# An antibody Fv against a Cellia BTB domain-containing protein

The starting design is an antibody Fv modelled against a BTB domain-containing protein from Cellia.

Target: MCKGFHSLQRDGQMVDVTIAAGGKIFKAHKLVLSVCSPYFQKIFLEHPSQHPILFMTDVNSHHMAGLLDFMYSGQVNVKYEDLPNFLKVAEALQVKGLHGEVGSLPVRTRRR

Starting design: VH: EVQLQQSGAELVKPGASVKLSCTSSGFTISRYFIQWVKQRPEEGLEWIGRIKSGIDYIKYDPKFQGKATITVDTSSNTAYLQLNSLTSEDTALYYCTRGTRKKRIEFAYWGQGTLVTVSA VL: DIQMTQSPASLSASVGETVTITCRASGNIDSYLSWFQQKQGKSPQLLVYSASNLADGVPSRFSGSGSGTQYSLKINSLQPEDFGTYYCQHYTLLPFTFGGGTKLEIK

Numbering is sequential along each chain. Binder residues are marked heavy or light, and unmarked residues are the target's. All structures and binding effects are computed, not measured.

The heavy chain's second loop rests on a helical face: heavy Ile55 covers Tyr80, Leu83 and Pro84, while heavy Arg50, Tyr57 and Lys59 converge on Glu91. Heavy Tyr32, Phe33, Lys52 and Arg101 surround Glu101. The light chain holds the loop around Lys96 and reaches His99. Each variant is made from the incumbent, the best design so far.

## The helical face and the Lys96 loop

The first variant combines heavy I55E, at the isoleucine on the Tyr80 patch, with light D30E, at an aspartate paired with Lys96. Predicted binding is greatly diminished, and no reliable pose emerges. A carboxylate probably suits that nonpolar patch poorly, although the longer acid on the light chain may contribute.

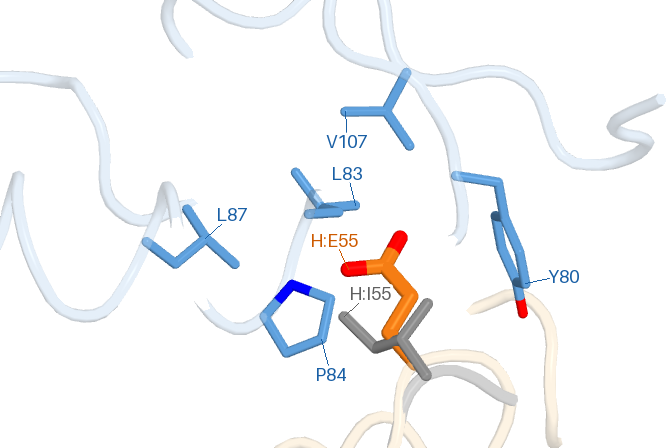
Heavy I55E overlaid on the earlier pose near Tyr80, Leu83 and Pro84, with the old side chain gray, the new one orange and target residues blue. The close-ups each come from a single predicted structure, whose polar contacts are dashed; the text follows the consensus of the predictions, so the two can differ.

Heavy R101N replaces a salt-bridge partner of Glu101, and light T92R replaces a threonine that lies against Lys96 and bonds to Gly97 backbone to backbone. The modelled association is strongly disfavored relative to the incumbent, and its geometry is uncertain. Arginine may crowd and repel Lys96, while asparagine cannot keep the salt bridge.

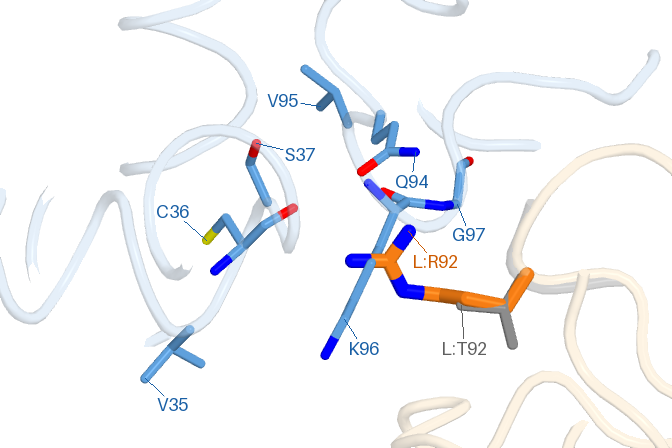
Light T92R overlaid on the earlier pose beside Gln94, Val95, Lys96 and Gly97.

Heavy F33L, Y57M and I105F come next. Heavy Phe33 contacts Gly100 and Glu101, heavy Tyr57 contacts Leu87 and hydrogen-bonds to Glu91, and heavy Ile105 has no stable partner. The mutations leave the predicted hold far looser, without a dependable pose. Removing two interface rings and a hydroxyl is a plausible cause.

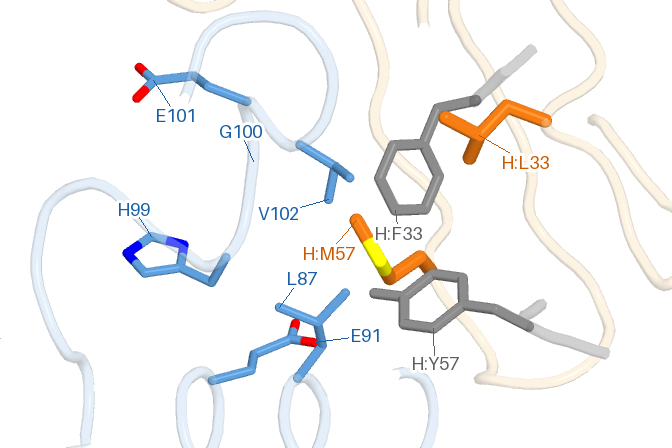
Heavy F33L and Y57M with Leu87, Glu91, His99, Gly100 and Glu101.

Heavy R104T alters an arginine that grazes Gly74 and Val102. It comes with light N28Y, where the backbone bonds to Lys96, and light Y32Q, where the ring covers Lys96 and Gly97. Computed affinity moves downward. Light Tyr28 keeps the backbone bond, but heavy Thr104 only brushes Ser104 and light Gln32 only brushes Gly97. The lost aromatic cover is a likely cost.

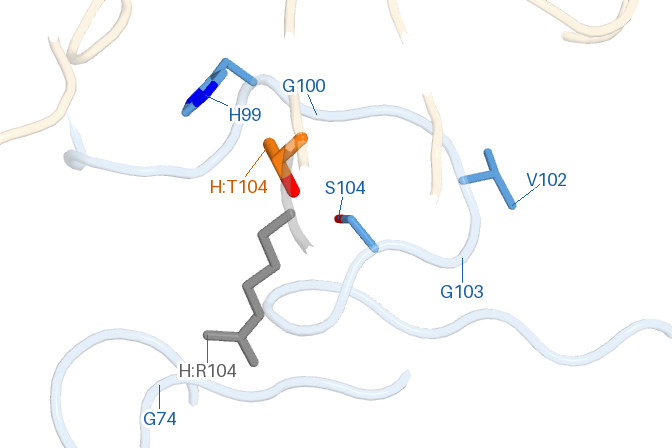
Heavy R104T near Gly74, Val102, Gly103 and Ser104.

## The segment from His99 to Glu101

Heavy F33P changes the residue whose backbone bonds to Glu101, alongside heavy I105V, which has no lasting contact to lose, and light F96L, at a ring against His99. The prediction is a large loss for binding, with no trustworthy pose. Proline lacks a backbone NH and may distort the loop, and two rings disappear at once.

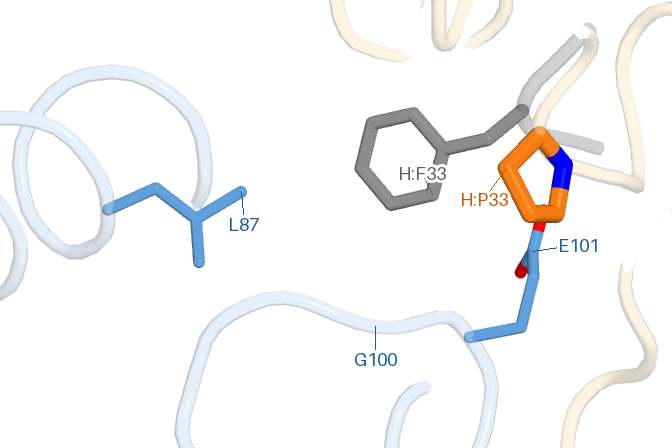
Heavy F33P overlaid on the earlier pose near Leu87, Gly100 and Glu101.

Heavy G54A adds a methyl where the backbone bonds to Tyr80, heavy Y57Q replaces the ring at Leu87 and Glu91, and heavy R104V shortens the arginine skimming Gly74 and Val102. The model expects much weaker binding and cannot place the Fv reliably. Alanine may strain a turn suited to glycine, and glutamine offers Leu87 little nonpolar surface.

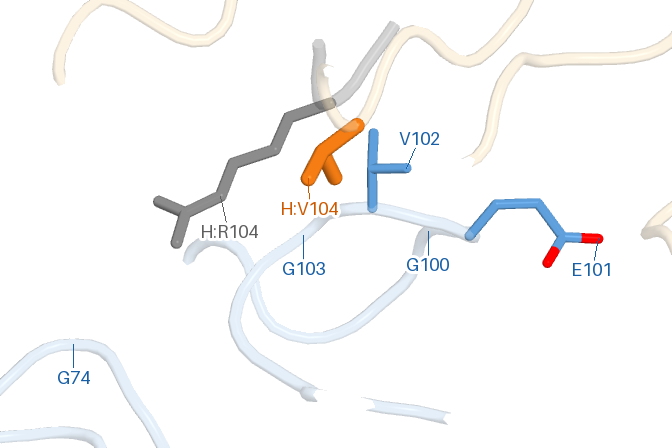
Heavy R104V overlaid on the earlier pose near Gly74, Glu101, Val102 and Gly103.

Here heavy R31E and Y32F are examined, at an arginine that grazes Glu101 and a tyrosine that rests on it. Predicted binding is enhanced, and the variant becomes the incumbent. Both new residues keep those contacts, while heavy Arg101 loses its salt bridge to Glu101. The contacts do not explain the gain, but they suggest that this bridge is dispensable.

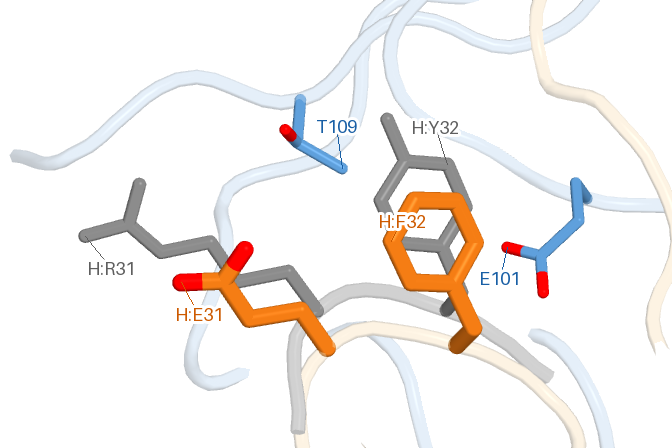
Heavy Y32F and R31E with Glu101 and Thr109.

Heavy R104N replaces an arginine now lying on Pro106, and light T92S trims the threonine against Lys96. The computed association is disfavored relative to the incumbent. Heavy Asn104 finds no stable partner, and light Ser92 keeps the Gly97 bond but no longer packs against Lys96. These losses apparently outweigh new contact between heavy Arg50 and His99.

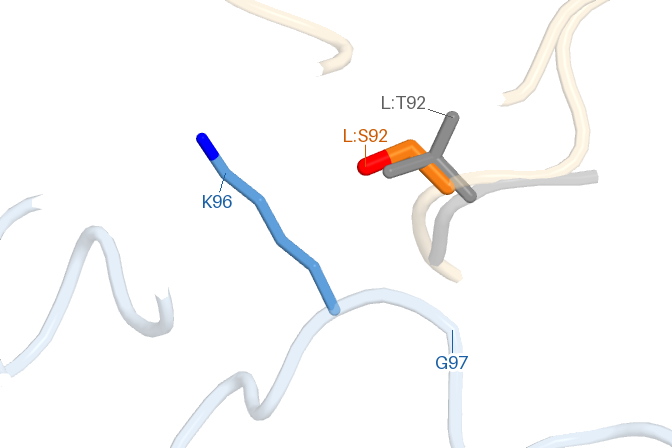
Light T92S beside Lys96 and Gly97.

Heavy F33Y adds a hydroxyl to the ring at Gly100 and Glu101. Light Y32K replaces a ring on Gly97, and light T92D replaces the threonine at Lys96 and Gly97. The modelled hold is far looser, and no pose is well defined. The hydroxyl may lack room, or the new charges may be costly to bury against the loop.

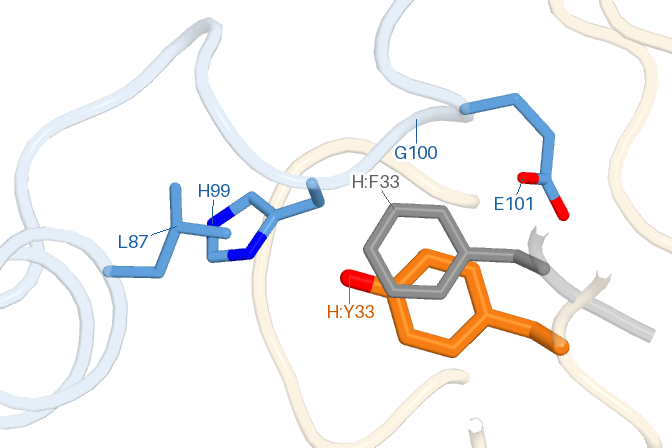
Heavy F33Y with Leu87, His99, Gly100 and Glu101.

Heavy F33G strips the side chain from the Gly100 and Glu101 contact, while heavy K59L removes a salt bridge to Glu91. Predicted affinity falls steeply, leaving no credible pose. A cavity and a less well compensated Glu91 are both possible causes.

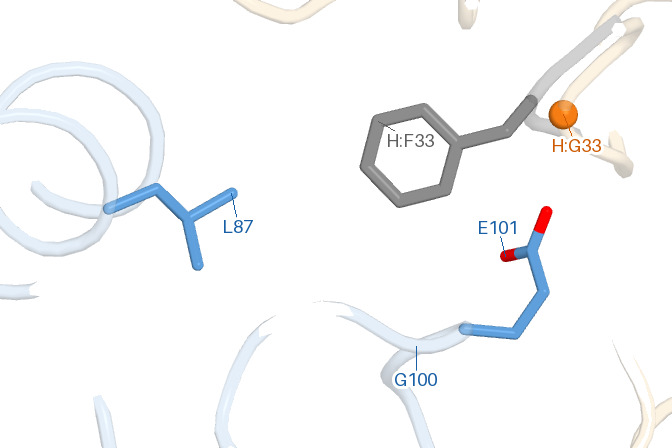
Heavy F33G overlaid on the earlier pose near Leu87, Gly100 and Glu101.

## The Val102 to Leu105 stretch and the flanking contacts

Heavy K52G removes a salt bridge to Glu101, heavy E106L replaces an acid lying on Gly100, and light T92V exchanges hydroxyl for methyl beside Lys96. The model counts this as a gain for binding, and all three are carried forward.

The pose shifts. Heavy Leu106 covers Gly100, Val102 and Gly103, heavy Gly52 grazes Leu105, and light Val92 keeps the threonine's contacts. Heavy Phe33 leaves Gly100 and Glu101 to pair backbones with Gly103, heavy Glu31 pairs likewise with Leu105, and heavy Phe32 meets Ser104. Leucine plausibly suits this glycine-rich, uncharged surface, and removing the lysine may make room for Leu105, though neither mutation is isolated.

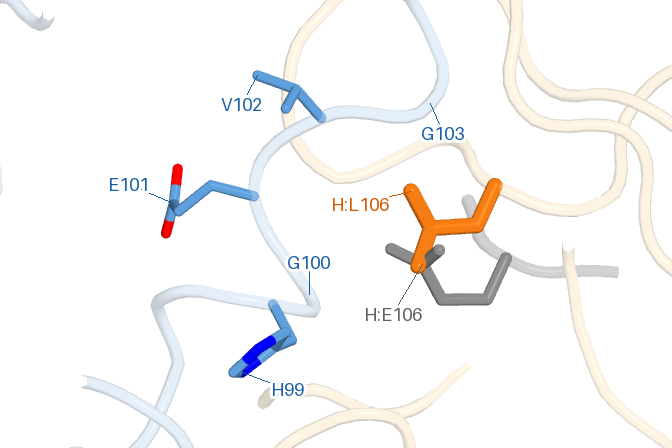
Heavy E106L with the target segment from His99 to Gly103.

Heavy I55N changes the isoleucine that now covers Leu105 as well as Tyr80, Leu83 and Pro84. Light Y91G removes a ring from Gly100, and light L94T shortens a contact with Glu91 and His99. The model expects greatly diminished binding.

Heavy Asn55 has no lasting contact, light Gly91 merely skims Gly97 and His99, and light Thr94 retains only His99. The pose shifts again, losing the Ser104 contact and both backbone bonds to Gly103 and Leu105. New heavy-chain packing on Pro84, Leu87 and His99 apparently cannot compensate. As with I55E, a polar residue seems ill suited to this patch.

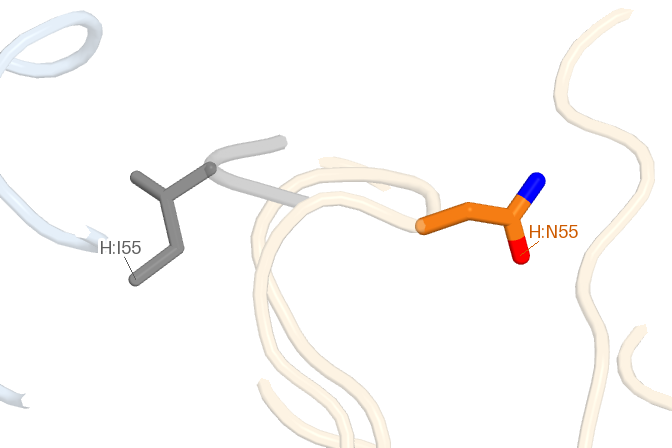
Heavy I55N, with the old binder overlaid on the new pose and no target residue close enough to draw.

Heavy F32Y restores the hydroxyl on the ring against Ser104, and light V92S shrinks the valine at Lys96 and Gly97. Modelled binding is diminished. Heavy Tyr32 still meets Ser104, but light Ser92 retains only the Gly97 bond, and light Tyr32 loses contact with Gly100. Serine has twice given up the Lys96 packing, which suggests that a branched side chain is useful here.

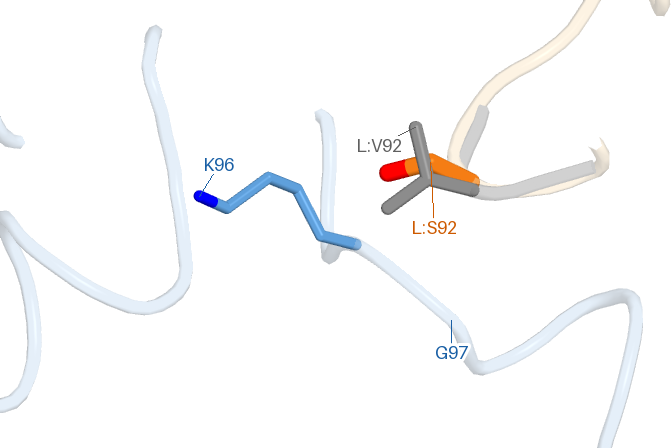
Light V92S beside Lys96 and Gly97.

Heavy I105V trims a residue grazing Gly103, light D30N neutralizes the salt-bridge partner of Lys96, and light L94F enlarges the leucine at Glu91 and His99. The predicted association is favored, making this variant the incumbent.

Heavy Val105 still grazes Gly103, light Asn30 hydrogen-bonds to Lys96, and light Phe94 lies on His99, which light Phe96 releases. Heavy Tyr57 gains packing on Lys88 and re-forms its Glu91 bond, and the light Asn28 backbone again bonds to Lys96. An aromatic partner for His99 and the recovered bonds may account for the gain. It also suggests that I105V was not the main liability in its earlier combination.

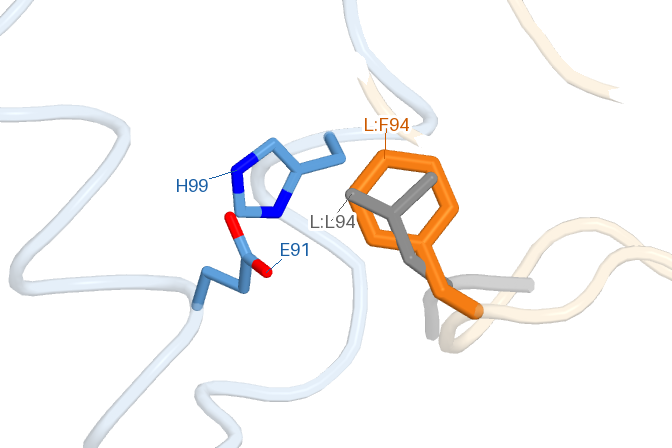
Light L94F with Glu91 and His99.

Heavy F33T replaces the ring now on Gly103 and Leu105, and heavy I58E changes a residue that just reaches Lys88. The mutations leave the computed hold much looser, with no settled pose. Threonine probably covers too little of the stretch, and any attraction between the new acid and Lys88 does not offset the loss.

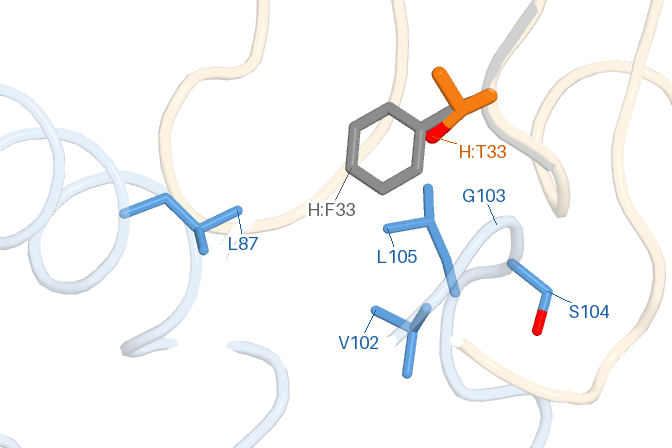
Heavy F33T overlaid on the earlier pose near Leu87, Gly103, Ser104 and Leu105.

Heavy F33D puts an acid at the same Gly103 and Leu105 contact, while light L93F enlarges a leucine set among Pro38, Gln94 and Lys96. Predicted affinity drops sharply, and the pose is unresolved. A charge against Leu105 is probably unfavorable, and phenylalanine may overfill the leucine's niche.

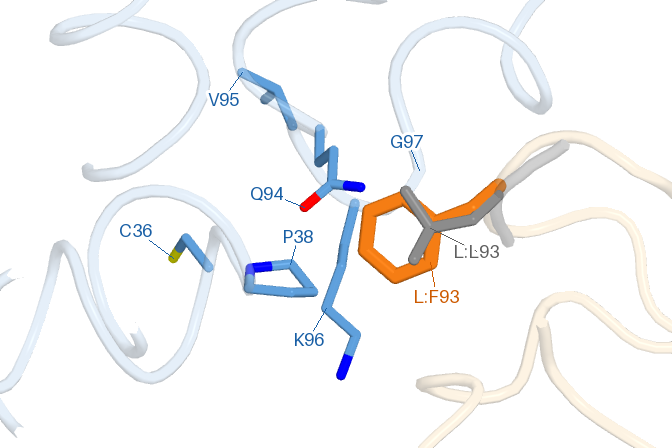
Light L93F overlaid on the earlier pose near Pro38, Gln94 and Lys96.

## The assembled interface

The best design carries heavy R31E, Y32F, K52G, I105V and E106L with light D30N, T92V and L94F. Its interface is modelled with confidence, and its predicted binding far exceeds that of the start. Glu101 now forms a salt bridge with heavy Arg104 and a hydrogen bond with light Tyr32.

Final design: VH: EVQLQQSGAELVKPGASVKLSCTSSGFTISEFFIQWVKQRPEEGLEWIGRIGSGIDYIKYDPKFQGKATITVDTSSNTAYLQLNSLTSEDTALYYCTRGTRKKRVLFAYWGQGTLVTVSA VL: DIQMTQSPASLSASVGETVTITCRASGNINSYLSWFQQKQGKSPQLLVYSASNLADGVPSRFSGSGSGTQYSLKINSLQPEDFGTYYCQHYVLFPFTFGGGTKLEIK

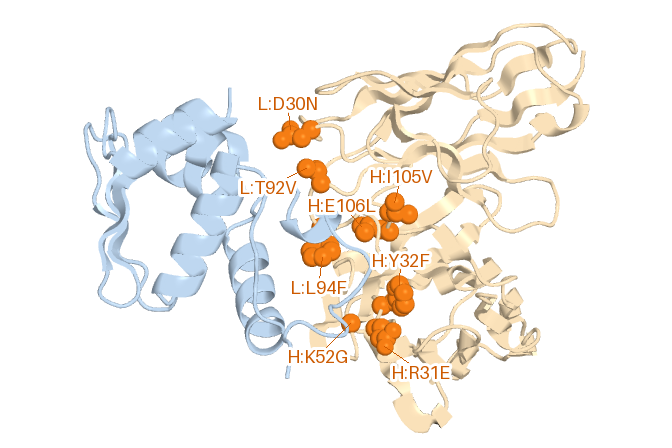
The final complex, with the target pale blue, the binder pale orange and side chains that differ from the start as orange spheres.

The predictions favor nonpolar cover and backbone pairing from Gly100 to Leu105, supplied by heavy Glu31, Phe32, Phe33 and Leu106, with light Tyr91 on Gly100. Every variant replacing heavy Phe33 fares far worse, even with tyrosine, although each carries other mutations. On the helical face, they favor heavy Gly54 at Tyr80, hydrophobic heavy Ile55 beside it, and heavy Tyr57 and Lys59 at Glu91. His99 suits aromatic neighbors such as light Phe94. The Lys96 loop suits branched light Val92 and Leu93, light Tyr32, and a hydrogen-bonding light Asn30.

The starting salt bridges to Lys96 and Glu101 appear replaceable. The predictions argue against polar residues at heavy position 55, serine or charged residues at light position 92, shortening heavy Arg104, and stripping the rings from heavy Phe33 and Tyr57 or light Tyr32 and Tyr91.